Swaps in a minibinder against dihydrofolate reductase

The binder covered a largely helical surface of dihydrofolate reductase, made up of a hydrophobic stretch with tyrosines on one side and an acidic loop on the other. All structures and binding outcomes here were predicted by computation, and none was measured.

Target sequence: MAIKLIVAHDLNGVIGYNNLLPWHIPEDLAFFKEMTTGCCVIMGKNTFLSLGSKPLPNRNNIVVSSSLYRNGNYPVAYDNKLGVLPNLSAAIVYATHFNKETGKDAWIIGGSQLYKEVIEKDILDEMYITAVKMEIDNSSCVYFPKEIIKWDKWKSTIIKETDLCTYTHWIKT

Starting binder, 64 residues: EISDKAFKKRSKLLLKYAKEFRKSLKEKLKKNPSAKKNVEKLLKMVAEVEKETRREAREREARQ

A model of the two together, with the target as the first chain:
């Protein structure tokens, strides 16, 4: 099983503002859908809320949240649409089972705290990073934690570049 | 609060998946000893799931 990260951030590293995406970029949404369809997608609570508290269609959705896990108000876990798990370790254990049944990889789709945790644990095999050609500067912004990545351990390839975005694939060396 | 039935079902599944992953990781290490550092990281995550799932079950039973 490969553990992959996918993120879209602006030129300042912004991934969110007041728990919302500060942009609407259909080409990046299409890329995200293309890469993650059929796979297990792992997200934090705030990312789940930003999606309208609904599972992404045609993907196995895992929400990592101790509070939502204890709450028990979300749909039945492990039904191949939506599960709520208390931590990253539980999400990886589940994703491994899904991989054994389907051959599909696991995708970390945010937010900032979950990205930080998965990077710190050093369990990522690949990163897909979309640089959005915008510059948002606000004290309420949430950032992709670029500063904790040891970039010298990663090799990059530009997949595509458009007027709006640069799409880069990173493989651990 | 999650129901007792749903709680027991999810705890059982987590322990089952942890056992499956542990077995897979040990087989991987036998076939590829150079993967030891990566396997040990993942075995630690498996152990965390087992410990926390069992602890949660004991705590819930104690509240009843």
């Amino acid at each position: 099983m490969a553990i992959k990260l996918i993120v879209a951030h602006d030129l300042n590293g912004v991934i969110g503002y007041n728990n919302l995406l500060p942009w609407h970029i259909p080409e990046d949404l299409a890329f995200f859908k293309e890469m993650t369809t059929g796979c297990c997608v792992i997200m934090g609570k705030n990312t789940f809320l930003s999606l309208g508290s609904k599972p992404l269609p045609n993907r196995n959705n895992i929400v990592v949240s101790s509070s939502l896990y204890r709450n028990g108000n979300y749909p039945v876990a492990y039904d191949n649409k939506l599960g709520v798990l208390p931590n990253l370790s539980a999400a990886i254990v589940y994703a491994t089972h899904f991989n054994k049944e389907t051959g599909k990889d696991a995708w970390i789709i945010g937010g900032s705290q979950l990205y930080k945790e998965v990077i710190e644990k050093d369990i990522l095999d690949e990163m897909y990073i979309t640089a959005v050609k915008m510059e948002i500067d606000n004290s309420s912004c949430v950032y992709f934690p670029k500063e904790i990545i040891k970039w010298d351990k990663w090799k990059s390839t530009i997949i595509k570049e458009t007027d709006l975005c640069t799409y880069t694939h990173w493989i651990k060396t | 609060e999650i129901s007792d039935k749903a709680f027991k079902k999810r705890s059982k599944l987590l322990l089952k998946y942890a056992k499956e992953f542990r077995k897979s990781l040990k087989e991987k290490l036998k076939k590829n000893p150079s993967a030891k550092k990566n396997v040990e990281k993942l075995l630690k995550m498996v152990a965390e799931v087992e410990k926390e799932t069992r602890r949660e079950a004991r705590e819930r039973e104690a509240r009843q």

The binder met the target with two helices. The first ran past the target's Y69, Y78 and H97, while the second lay across the target's L88 to V93 and reached the loop at D122. Each round was built on the best design so far and compared with it. Every swap was in the binder.

Round 1. According to the structural model, Y to V at position 17 decreased binding sharply. The tyrosine, in the first helix, had rested against the target's Y94 and H97, but with valine the binder could not be placed reliably. A short, branched side chain probably could not reach those rings. The swap was dropped.

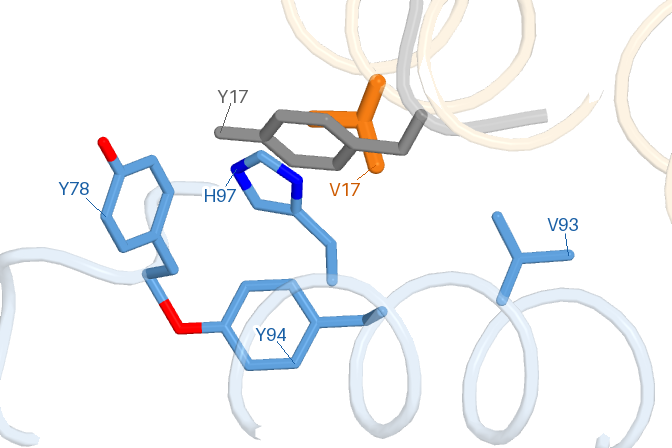
Y to V at position 17 near the target's Y94 and H97, with the old side chain gray, the new one orange and target residues blue. In every panel, a dashed line is a polar contact in that particular model; the text counts only contacts that most of the models share.

Round 2. The swap was V to L at position 49, in the second helix, and the predicted verdict was a large loss. Leucine touched the target's S89, A90 and V93 as valine had, but the binder shifted and lost hydrogen bonds to the target's Y69, H97 and S89. The longer side chain may have been too much for a snug site. Valine stayed.

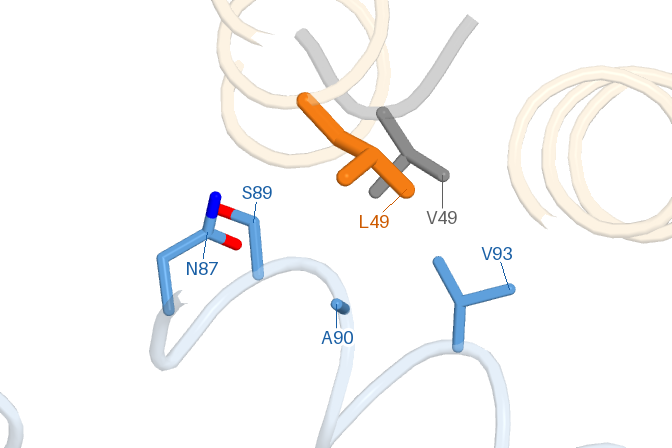
V to L at position 49, with the target's S89, A90 and V93.

Round 3. Predicted binding after N to K at position 38 was better than that of the best design so far. The asparagine, in the second helix, had made no lasting contact. Lysine lay against the target's I123 and formed a salt bridge with its D125, so length and positive charge both seemed to suit the acidic loop. K38 was carried forward.

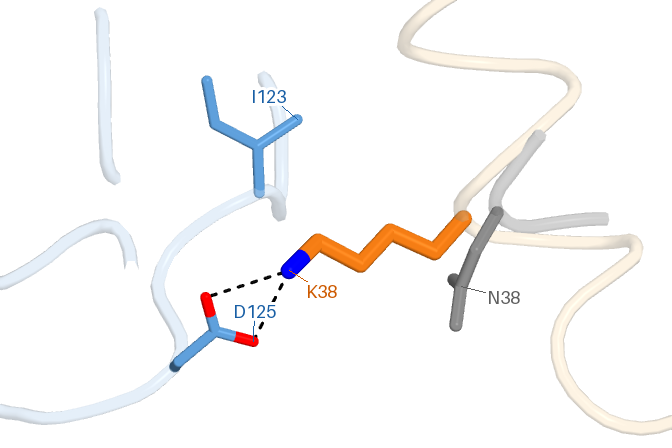
N to K at position 38, with the target's I123 and D125.

Round 4. With E to D at position 1, the binder was predicted to grip the target about the same. Either acid only grazed the target's N71 from the binder's terminal loop, so shortening the side chain had little to disturb. The swap was not kept.

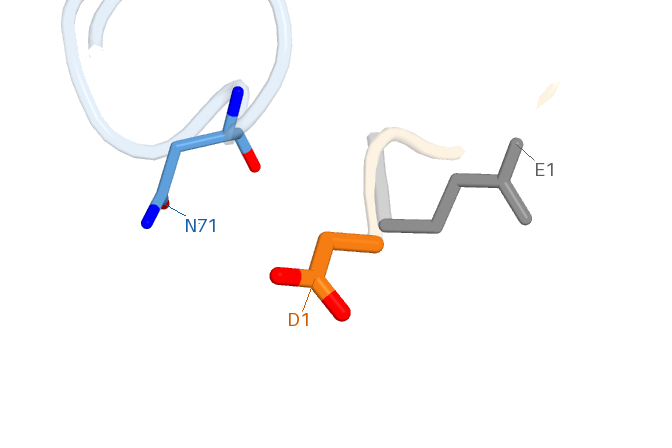
E to D at position 1, with the target's N71.

Round 5. For K to R at position 41, the computed binding outlook was neutral. Arginine preserved the lysine's packing and salt bridge with the target's D122 and added a hydrogen bond to that residue's backbone. The shared positive charge was probably what counted, and lysine stayed.

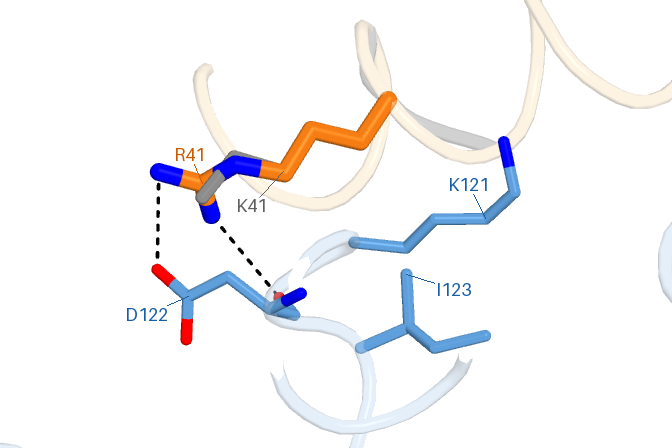
K to R at position 41, with the target's K121, D122 and I123.

Round 6. In the model, M to S at position 45 together with E to I at position 56 greatly decreased binding. Methionine had spanned the target's L88, S89, I92, K121 and I123, whereas serine only brushed S89. Isoleucine gave up the glutamate's hydrogen bond to the target's Y69, though it packed against Y69, R70 and P86. Emptying the hydrophobic patch was a plausible cause, but neither swap was tried alone. Both were dropped.

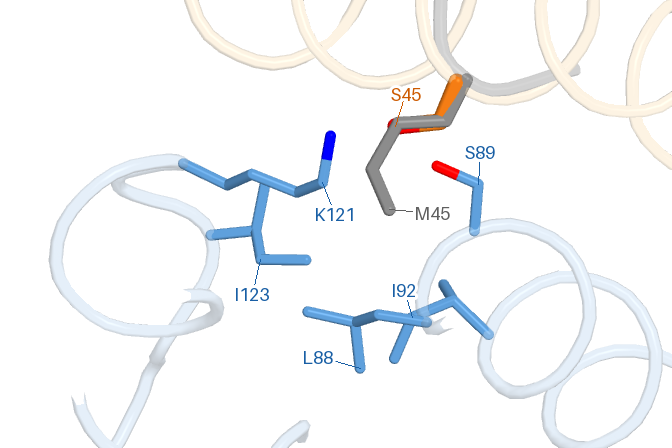
M to S at position 45, with the target's L88, S89, I92, K121 and I123.

Round 7. Next came L to I at position 13, in the first helix, with a neutral predicted verdict. Both isomers leaned on the target's Y78, which apparently accepted either branching pattern. Leucine was retained.

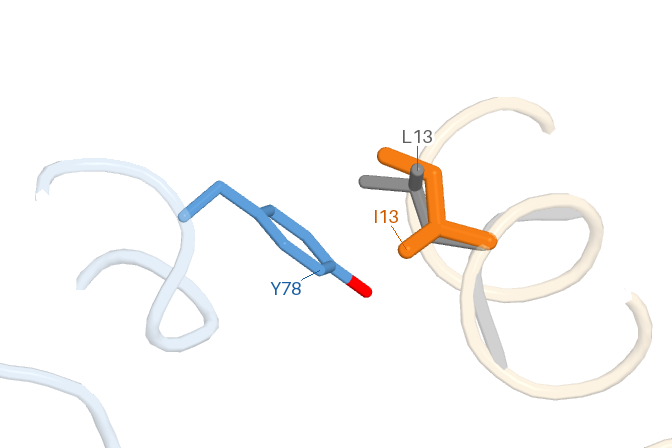
L to I at position 13, with the target's Y78.

Round 8. After F to Y at position 21, modelled binding was on par with that of the best design so far. The ring, in the first helix, still covered the target's V93 and T96 and now reached I92, but its hydroxyl gained no hydrogen bond. The binder's E20 and E48 lost their hydrogen bonds to the target's H97 and S89, perhaps offsetting the extra packing. The swap was set aside.

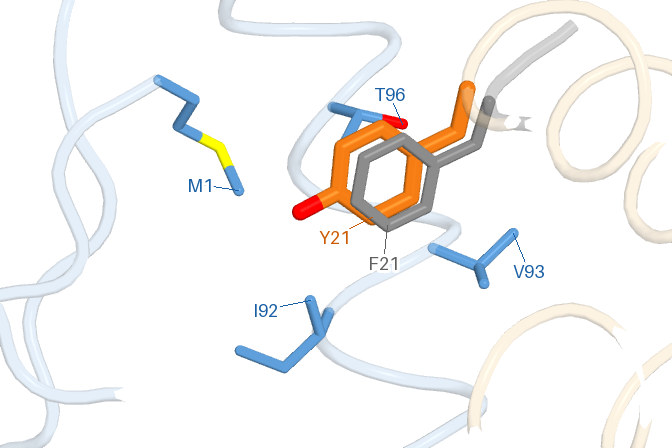
F to Y at position 21, with the target's I92, V93 and T96.

Round 9. With V to S at position 49, the expected grip was about the same. Serine still touched the target's S89, A90 and V93. Elsewhere, side-chain hydrogen bonds to the target's Y69 and H97 were lost, while the binder's I2 gained a backbone bond to the target's G72. Alongside round 2, this suggested that small size mattered more here than hydrophobicity. Valine remained.

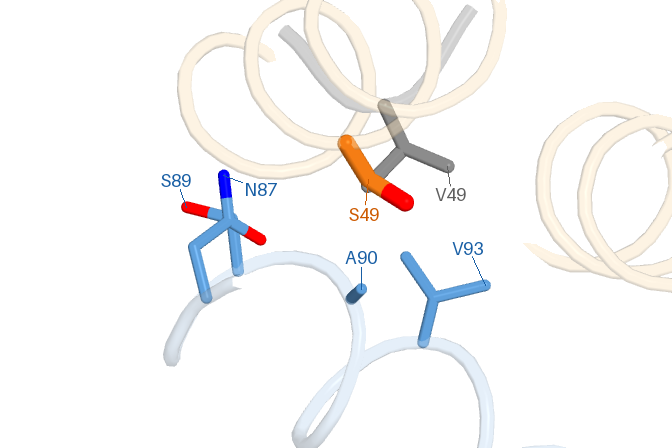
V to S at position 49, with the target's S89, A90 and V93.

Round 10. The predicted outlook for Y to F at position 17 was neutral. Tyrosine had been lying against the target's Y78 and H97, and phenylalanine lay against Y94 and H97. Given the result with valine, the ring appeared to be the useful part and the hydroxyl dispensable. Tyrosine stayed.

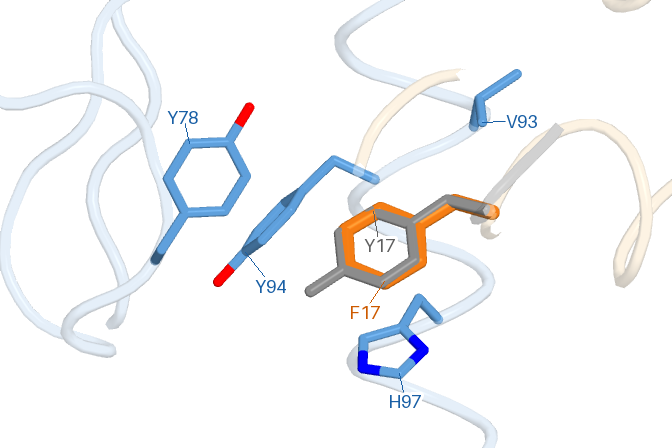
Y to F at position 17, with the target's Y78, Y94 and H97.

Round 11. According to the model, F to R at position 21 decreased binding. Arginine touched the target's T96 and hydrogen-bonded to it, but lost the ring's contact with V93. A polar bond was probably a poor exchange for nonpolar cover on this helix. The swap was discarded.

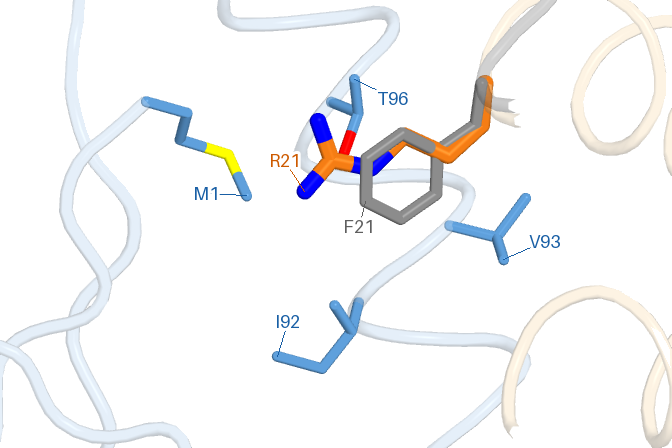
F to R at position 21, with the target's V93 and T96.

Round 12. E to D at position 48 was paired with V to M at position 49, and the computed verdict was a large loss. The shorter acid no longer hydrogen-bonded to the target's S89. Methionine kept valine's neighbours, but the binder's E56 came away from the target's Y69. Crowding at position 49 would fit round 2, although the two swaps could not be separated. Neither was kept.

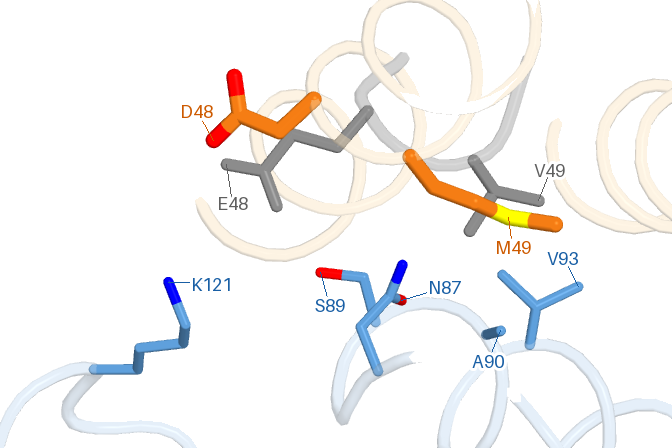
E to D at position 48 and V to M at position 49, with the target's S89, A90 and V93.

Round 13. Following L to M at position 42, predicted binding matched that of the best design so far. Both side chains met the target's I123 from the second helix, and they seemed interchangeable as nonpolar partners of similar size. Leucine stayed.

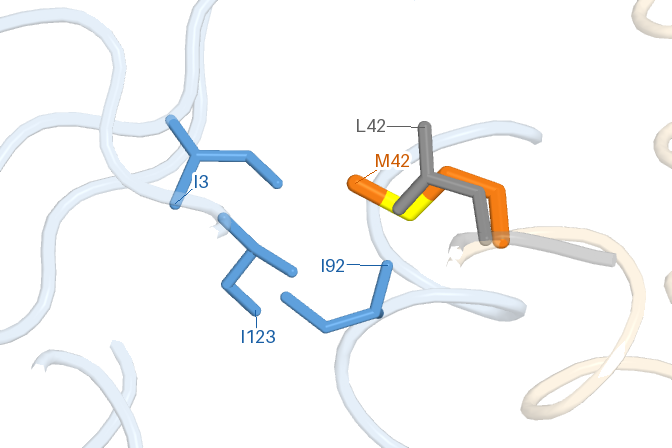
L to M at position 42, with the target's I3, I92 and I123.

Round 14. With R to M at position 10 and K to R at position 38, the modelled grip was about the same. Methionine, in the first helix, lost arginine's hydrogen bonds to the target's Y69 but still packed on Y69 and V76 and added L85. R38 kept the salt bridge to the target's D125 and bonded to the backbone of I123. Each swap may have been harmless, or their effects may have cancelled. Neither was adopted.

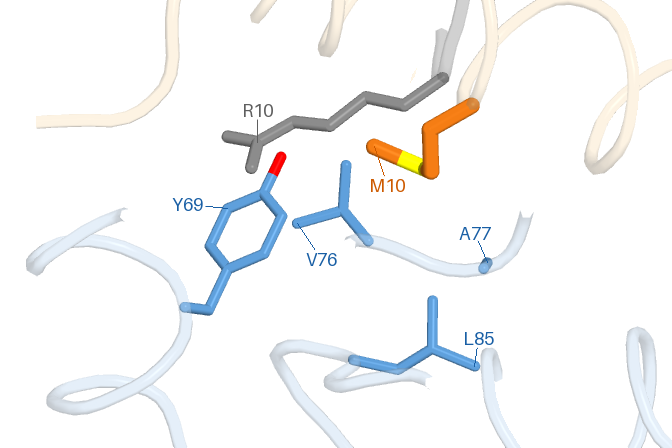
R to M at position 10, with the target's Y69, V76 and L85.

Round 15. For F to M at position 21 with S to M at position 24, the computed outlook was positive. M21 held the target's V93 and T96 and added I92. Serine had made no stable contact, whereas M24 reached the target's T96 and K100. The binder's E20 also gained a salt bridge to K100. The flexible methionines probably extended the covered surface along the target helix, though neither could be credited alone. Both were carried forward.

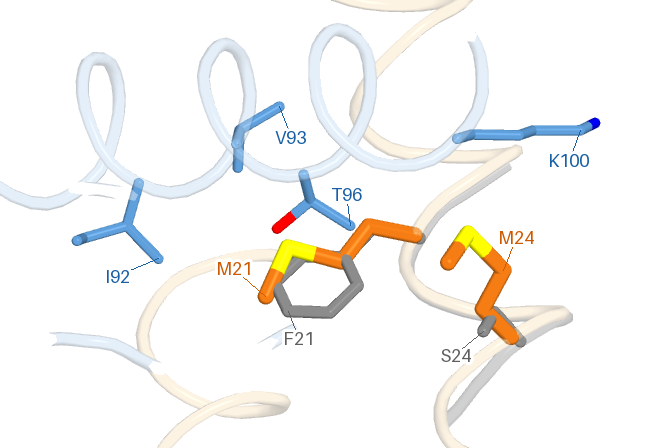
F to M at position 21 and S to M at position 24, with the target's I92, V93, T96 and K100.

Round 16. In the model, M to L at position 45 left binding essentially unaffected. Leucine kept the target's S89, I92 and K121 but no longer reached L88 or I123. A medium-sized hydrophobic side chain apparently filled enough of the patch. Methionine was retained.

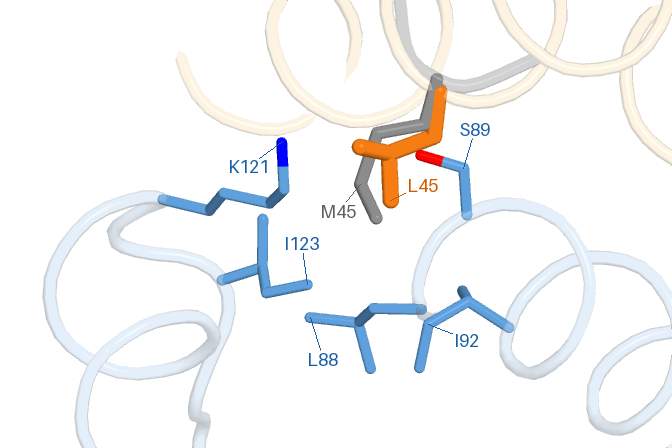
M to L at position 45, with the target's L88, S89, I92, K121 and I123.

Round 17. The swaps were R to W at position 10 and M to W at position 45, and the predicted verdict was a loss. W10 left the target's Y69 and settled against V76, A77 and L85. W45 kept all of methionine's partners, but the binder's K41 and L42 lost their packing on the target's D122 and I123. Either bulky ring could have been responsible, and both were dropped.

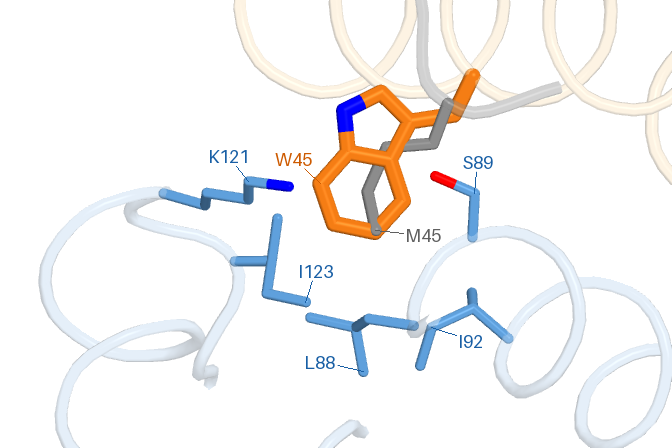
M to W at position 45, with the target's L88, S89, I92, K121 and I123.

Round 18. Predicted binding after K to E at position 38 was far worse than that of the best design so far. Glutamate lost the salt bridge to the target's D125 and all contact with I123, and the binder's K41 and L42 also lost their packing on that loop. The target's D122 and D125 probably repelled the reversed charge. Lysine stayed.

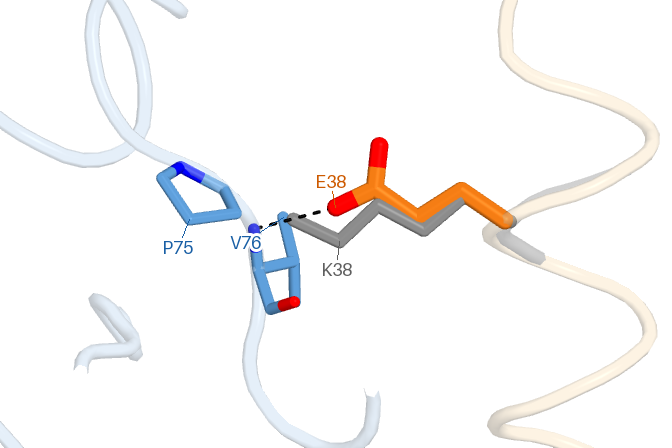
K to E at position 38, with the old binder laid onto the new pose and the target's P75 and V76 drawn.

The best design overall came from round 15 and carried M21, M24 and K38. It was predicted to bind better than the starting binder, with a confidently modelled interface.

Final binder: EISDKAFKKRSKLLLKYAKEMRKMLKEKLKKNPSAKKKVEKLLKMVAEVEKETRREAREREARQ

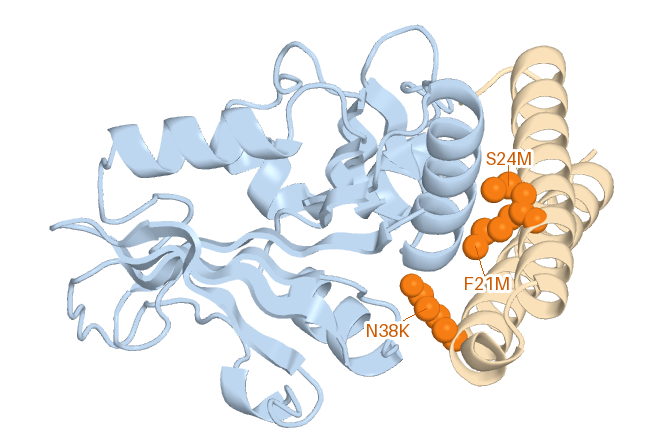
The final complex, with the target pale blue, the binder pale orange and the side chains that differ from the start as orange spheres.

For this target, the predictions favored positive charge at binder positions 38 and 41, facing the target's D125 and D122, and medium-sized hydrophobic side chains at positions 42 and 45, over the target's I123 and I92. They favored an aromatic ring at position 17, against the target's Y94 and H97, and a small residue at position 49, against its S89, A90 and V93. Methionines at positions 21 and 24 did well as a pair along the target's I92 to K100. The binder's R10 and E56 held the target's Y69, and its E20 and E48 bonded to H97 and S89, although each of those bonds was lost in some variant without a net predicted cost.

The predictions disfavored an acid at position 38, valine at 17, arginine at 21 and leucine at 49. They also disfavored, in combination only, serine at 45 with isoleucine at 56, aspartate at 48 with methionine at 49, and tryptophans at 10 and 45.